A phenylalanine on a helix of the target, a YbjN domain-containing protein from Bacteroidales, presented its ring to a cluster of nonpolar side chains on a 65-residue minibinder.

Target sequence: MRQEEIVNEIIKKCGNAEIIPSMGWHFMYNGRNFFYITGKDDGMIRFCIPHLVKADGYDVTQLSEAINDTNRSVKFIKVVKLDCGSVSLNYDHKTSPDETAADIVSHIITALDFASAYLLNKLKRK

Starting binder: QSAKSLFKGMDKFLTKHRGPGALATVARDFGIPPSKKPTEEFVSKMLKHLKDILSDDYFNEIMNN

Backbone model:
């Protein structure tokens, strides 16, 4: 599966994509920053939502429980707190021989968006 | 299990985990016209997408309400 096929599907679904040298492609969807990370070996694709929240804005236990709940609730996605305090979502996909970019890219973006909204709602405590 | 029952299960689940109005928001994100009516077509399309995204345990929360 070629990079240009993936980027074409991003543009088709989201209406935008901007190349970021050395990293991949940035795009906006539903008010969130998404990245398609290039430079992976053939057979794997990575999308992410970086910096969804900063850990220092939340109680440690509240954040840990929300991350765990989100990771338990969705398939294929890892919600991670990085050492810098950034909370990001990653979707790593191992491609199959018969898959098309059209089927994979839309699902990945939709799933990441769902998971980000799920996490943000869990952090809206009263 | 009836379309009405599944519609209510989806709405309860999505409201609990995504907040008020989540059923309509998620439907739009899936490319499905939002519906207040529990039609078999709407429910079936929504559940297909939710099954692809949610873990089996959480999907079963919808199905077993």
């Amino acid at each position: 599966m070629r990079q240009e096929e993936i980027v074409n599907e991003i543009i088709k679904k989201c209406g935008n994509a901007e190349i970021i040298p050395s990293m991949g492609w940035h795009f906006m969807y539903n008010g969130r920053n998404f990245f398609y990370i290039t430079g992976k070996d053939d057979g794997m694709i990575r999308f992410c939502i970086p910096h969804l929240v900063k850990a220092d804005g939340y109680d440690v236990t509240q954040l840990s429980e929300a991350i765990n709940d989100t990771n338990r609730s969705v398939k294929f996605i890892k919600v991670v707190k990085l050492d810098c305090g950034s909370v990001s979502l990653n979707y790593d996909h191992k491609t199959s021989p018969d898959e098309t970019a059209a089927d994979i890219v839309s699902h990945i973006i939709t799933a990441l968006d769902f998971a980000s909204a799920y996490l943000l709602n869990k952090l809206k405590r009263k | 299990q009836s379309a009405k029952s599944l519609f209510k299960g989806m709405d309860k689940f999505l409201t609990k985990h995504r907040g008020p109005g989540a059923l309509a928001t998620v439907a739009r994100d899936f490319g499905i016209p939002p519906s207040k009516k529990p039609t078999e077509e709407f429910v079936s399309k929504m559940l297909k997408h939710l099954k692809d995204i949610l873990s089996d345990d959480y999907f079963n929360e919808i199905m077993n309400n």

Every structure and change in binding described here was predicted, not measured.

That ring, target Phe114, touched binder Leu14, Val26, Leu50, Ile53 and Leu54. Binder helix 1 lay against target Tyr118, while the stretch from helix 3 into helix 4 met target Asp69, Arg72, Ser73 and Lys75. Each trial modified the reference, meaning the best design so far, initially the starting binder.

## Trial 1: L54D and Y58F

L54D with Y58F was predicted to underperform the reference by a wide margin. Binder Leu54, in a loop, had rested on target Phe114, and binder Tyr58 had hydrogen-bonded to target Asp69. The variant could not be placed reliably. A carboxylate beside the ring was plausibly costly, but the tyrosine hydroxyl disappeared too.

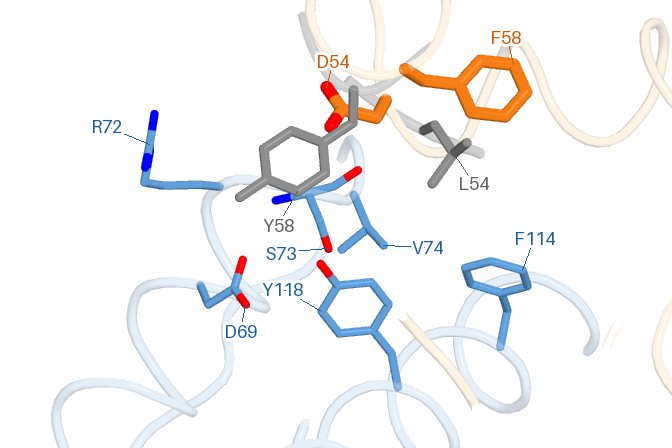
L54D and Y58F laid onto the earlier pose, old side chains gray and new ones orange, with target residues including Asp69 and Phe114 in blue. Only one of the repeated predictions is pictured each time, with dashes for its possible hydrogen bonds; the discussion ignores those that don't recur across predictions.

## Trial 2: H17E and D52Q

The complex bearing H17E and D52Q was predicted to be looser than the reference. Binder His17 had packed against and hydrogen-bonded to target Tyr118 and Lys122, whereas Asp52 in helix 3 only grazed the target. Losing the imidazole seemed the likelier cause, though no dependable structure emerged.

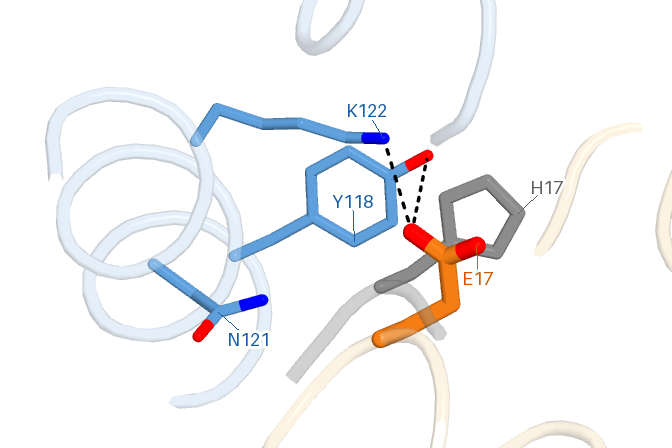
H17E beside target Tyr118, Asn121 and Lys122.

## Trial 3: R18T and I53F

Given R18T and I53F, the binder was expected to bind worse. Its Arg18 had lain across target Ala117 and Tyr118, and its Ile53 against target Ala111 and Phe114. Threonine may have been too short or phenylalanine too bulky; the pose was too uncertain to tell.

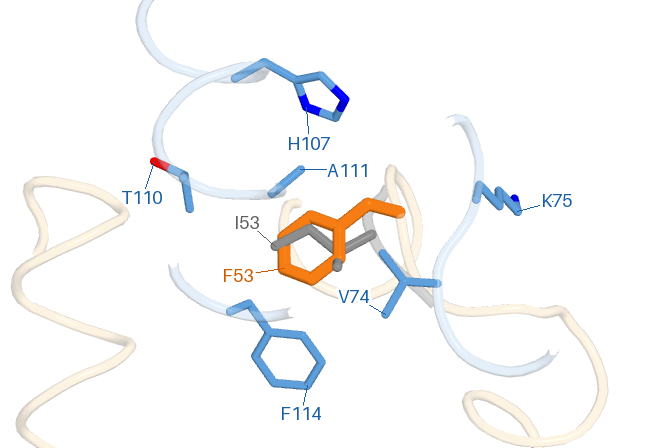
I53F among target Lys75, Thr110, Ala111 and Phe114.

## Trial 4: H17D and V26W

On this prediction, H17D and V26W weakened binding. Aspartate probably could not reproduce the histidine's packing on target Tyr118, and tryptophan may have crowded target Phe114 where Val26 of binder helix 2 had fitted. Without a trustworthy pose, both remained conjecture.

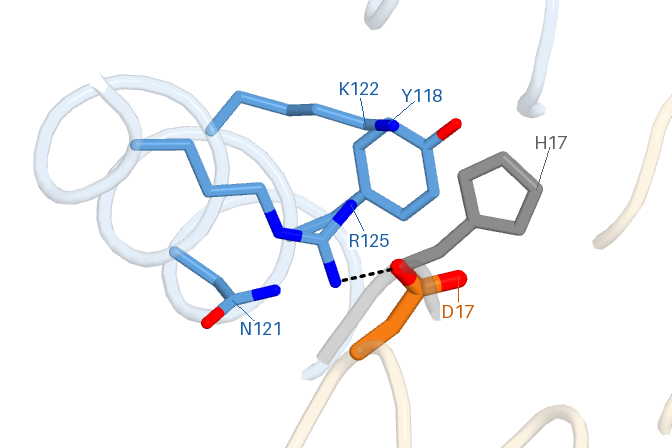
H17D near target Tyr118, Asn121, Lys122 and Arg125.

## Trial 5: H17M and Y58W

The pair H17M and Y58W fell short of the reference in predicted binding, and its placement was unresolved. Methionine lacked the polar ring that had bonded to target Tyr118 and Lys122, while tryptophan lacked the hydroxyl suited to target Asp69. Either could have mattered.

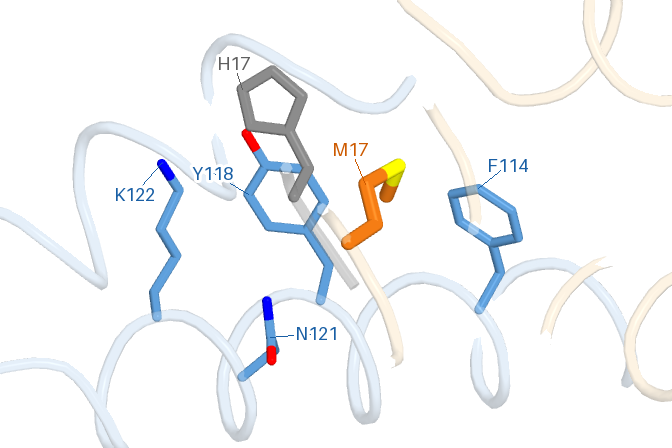
H17M with target Phe114, Tyr118, Asn121 and Lys122.

## Trial 6: R18H and Y58I

With R18H and Y58I, the modelled complex was about as tight as the reference, which was retained. Binder His18 added packing on target Phe114 and a hydrogen bond to its backbone. Binder Ile58 still touched target Ser73 but gave up Asp69 and Arg72. Gains and losses may have cancelled, or each may have been small.

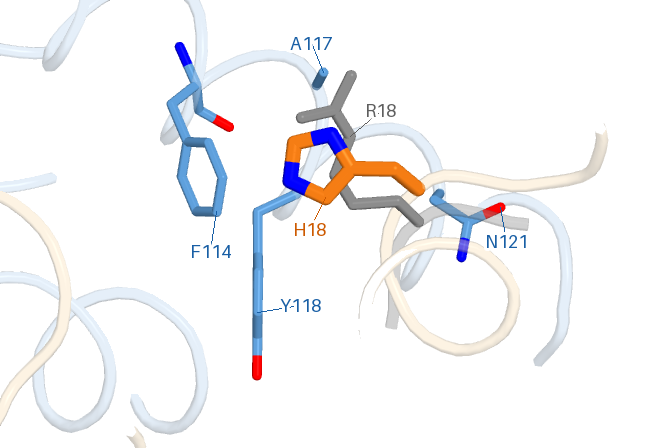
R18H beside target Phe114, Ala117 and Tyr118.

## Trial 7: V26M and L54F

A binder given V26M and L54F was expected to bind far worse. Both original side chains had touched target Phe114, and both replacements were larger. Overcrowding was a reasonable inference, although no reliable complex was available to show it.

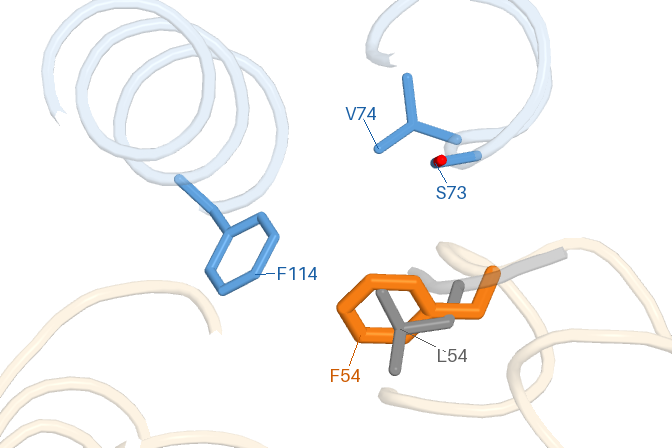
L54F near target Ser73, Val74 and Phe114.

## Trial 8: R18L and D29S

By prediction, R18L and D29S strengthened binding, and both were carried into a new reference. Binder Leu18 kept the packing on target Ala117 and Tyr118 and also reached Phe114. Binder Ser29 surrendered a hydrogen bond to target Asn30 but removed a negative charge near target Asp113. Better nonpolar coverage and reduced repulsion could each have contributed.

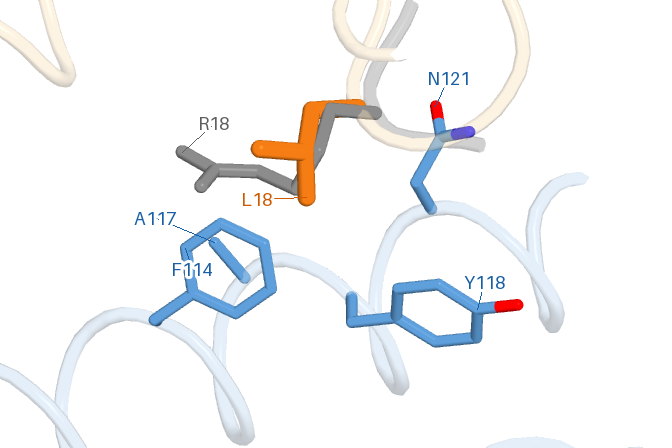
R18L beside target Phe114, Ala117 and Tyr118.

## Trial 9: F30M and D56A

F30M with D56A was computed to underperform the new reference. Met30 in binder helix 2 met target Thr110 more fully than phenylalanine had, but Ala56 in helix 4 lost the salt bridge to target Lys75. That loss may have outweighed the added packing.

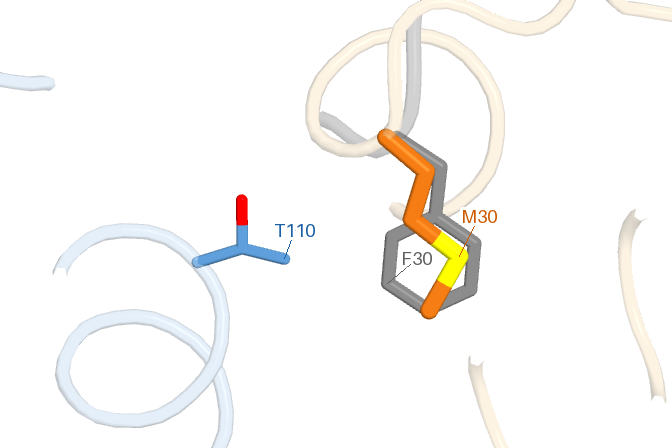
F30M next to target Thr110.

## Trial 10: S29F and D56E

The complex carrying S29F and D56E was predicted to be much looser, with no settled pose. Binder Ser29 had only brushed target Lys13, Tyr29, Thr110 and Asp113, a largely polar patch that perhaps suited a phenyl ring poorly. Glutamate preserved the charge at binder position 56, though not necessarily its geometry with target Lys75.

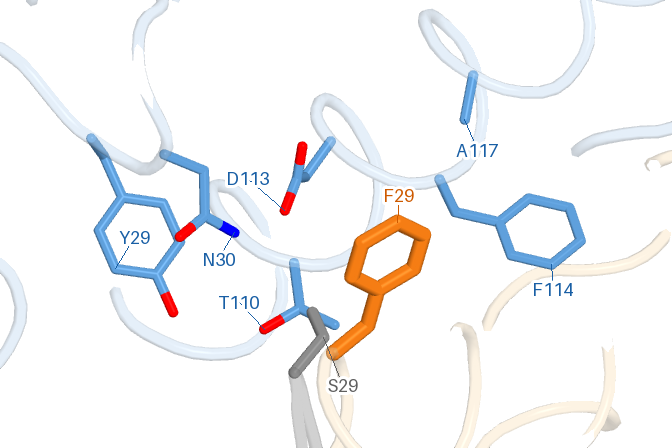
S29F among target Tyr29, Asn30, Thr110 and Asp113.

## Trial 11: L50F and D52I

With L50F and D52I, both in helix 3, the binder was expected to bind far worse. The first enlarged a side chain already against target Phe114; the second removed a charge at the fringe of target Lys75, Phe76 and His107. Crowding was again possible, but the variant's contacts could not be established.

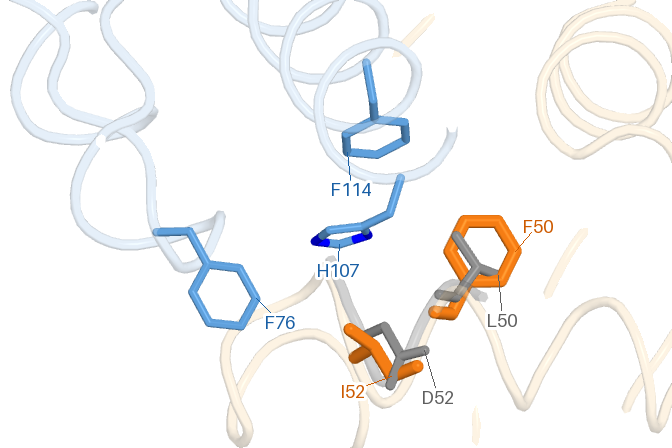
L50F and D52I with target Phe76, His107 and Phe114.

## Trial 12: M10I and P33A

On this prediction, M10I and P33A made essentially no difference, and neither was kept. Binder position 10 in helix 1 and position 33 in a loop had no persistent target contact before or after, consistent with that indifference.

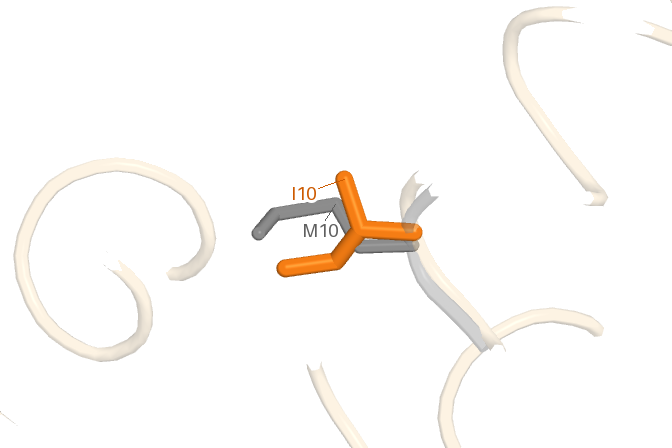
M10I, with no target residue close enough to be drawn.

## Trial 13: K51R and Y58I

K51R with Y58I roughly matched the reference in predicted binding and was not adopted. Binder position 51 bonded to target Lys75 through its backbone, which arginine preserved. Binder Ile58 again lost target Asp69 and Arg72, suggesting that the tyrosine's contacts there were dispensable.

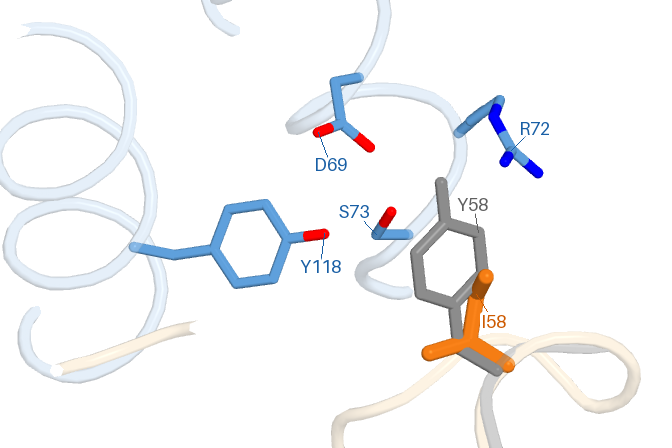
Y58I near target Asp69, Arg72, Ser73 and Tyr118.

## Trial 14: S29A and I53V

The modelled complex with S29A and I53V was much looser than the reference. Valine shortened the binder side chain against target Ala111 and Phe114, and alanine removed a hydroxyl near target Asp113. With the pose uncertain, contacts did not explain so large an effect from such small trims.

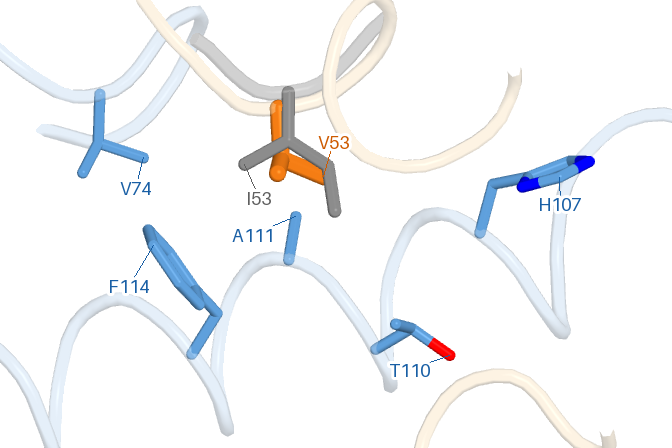
I53V among target Val74, Thr110, Ala111 and Phe114.

## Trial 15: K16Q and H17Y

Given K16Q and H17Y, the binder was expected to bind far worse, and it found no convincing placement. Its Lys16 had scarcely reached target Asn121, whereas its His17 had bonded to and packed against target Tyr118. Another aromatic ring was perhaps no substitute, although His17 was never changed alone.

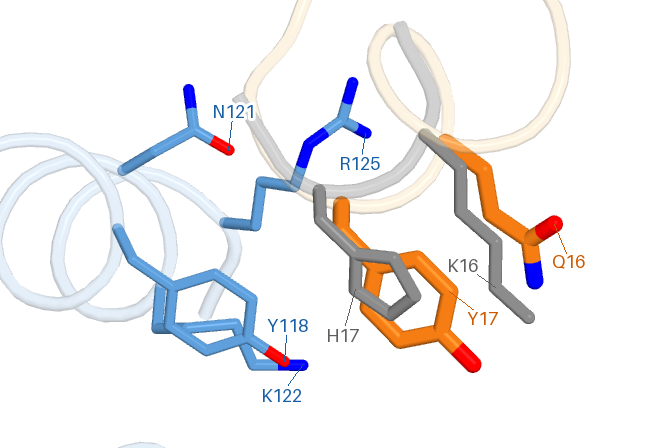
K16Q and H17Y beside target Tyr118, Asn121, Lys122 and Arg125.

## Trial 16: L18K and Y58A

As computed, L18K and Y58A made binding much weaker. Binder Lys18 bonded to the backbone of target Phe114 but lost Ala117. Binder Ala58 lost target Asp69 and Arg72, and the bridge from binder Asp56 to target Lys75 also vanished. Since arginine at 18 and isoleucine at 58 had been tolerated, the penalty may have reflected accumulated losses.

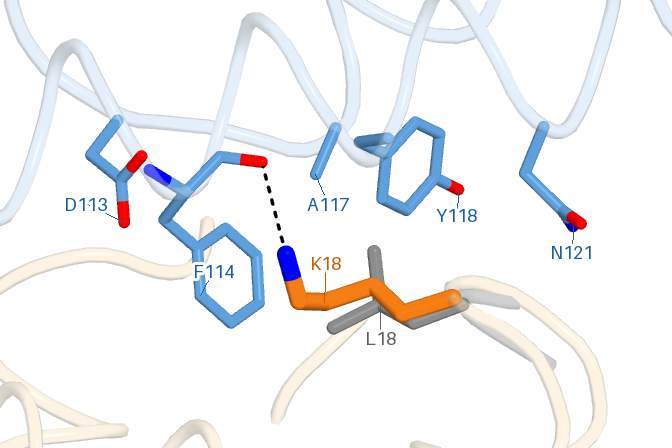
L18K with target Asp113, Phe114, Ala117 and Tyr118.

## Trial 17: M10I and Y58R

M10I with Y58R was predicted to outperform the reference by a wide margin, and both were kept. Binder Arg58 formed a salt bridge with target Asp69 and hydrogen bonds to Ser73 and Tyr118. It approached the like charge of target Arg72, perhaps offset by a new bridge from binder Asp57 to that residue. The backbone of binder Lys16 also gained a bond to target Arg125. Binder Ile10 made no lasting contact and had appeared in a neutral pair, so arginine seemed the likelier cause, though it was never tested alone.

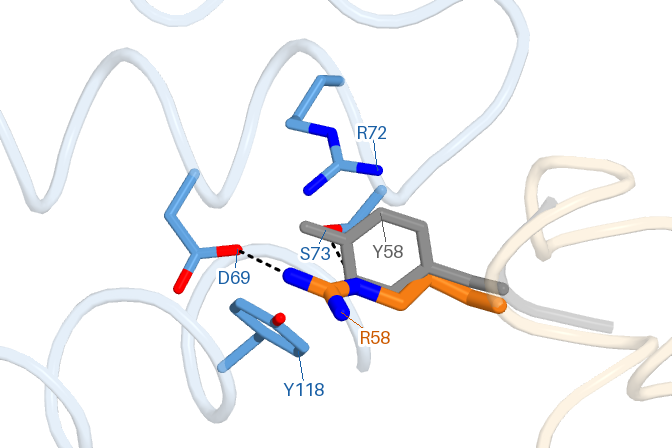
Y58R among target Asp69, Arg72, Ser73 and Tyr118.

## The resulting binder

The best design came from trial 17, carried M10I, R18L, D29S and Y58R, and was predicted to bind far better than the starting binder.

Final sequence: QSAKSLFKGIDKFLTKHLGPGALATVARSFGIPPSKKPTEEFVSKMLKHLKDILSDDRFNEIMNN

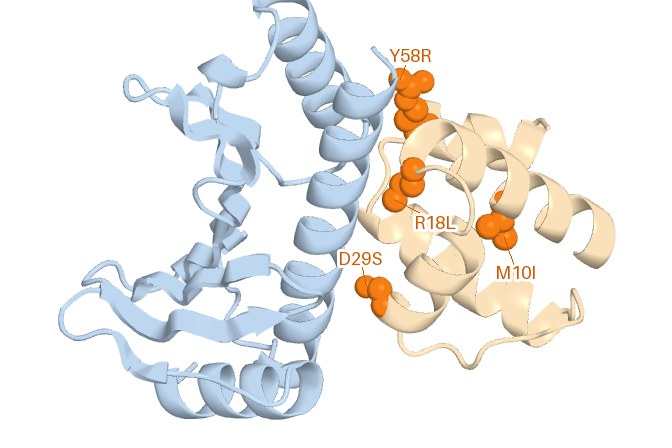
The whole final complex, with the target pale blue, the binder pale orange and the side chains changed by M10I, R18L, D29S and Y58R as orange spheres.

## What the target wanted

Substitutions always came in pairs, so preferences at single positions remained inferences. The predictions favored a close aliphatic fit around target Phe114, supplied by binder Leu14, Leu18, Val26, Leu50, Ile53 and Leu54, with Phe30 on neighboring target Thr110. Backbone hydrogen bonds from binder positions 51, 53 and 55 secured target Lys75 and Ser73.

At the rim, they favored histidine at binder position 17 against target Tyr118, a small uncharged polar residue at 29 near target Asp113, and arginine at 58 reaching target Asp69. An aspartate on binder helix 4 paired with a basic target residue in every reference, first Asp56 with Lys75 and finally Asp57 with Arg72.

The variants they disfavored included those that enlarged binder positions 26, 50, 53 or 54, shortened Ile53, put a charge at 54 or replaced His17.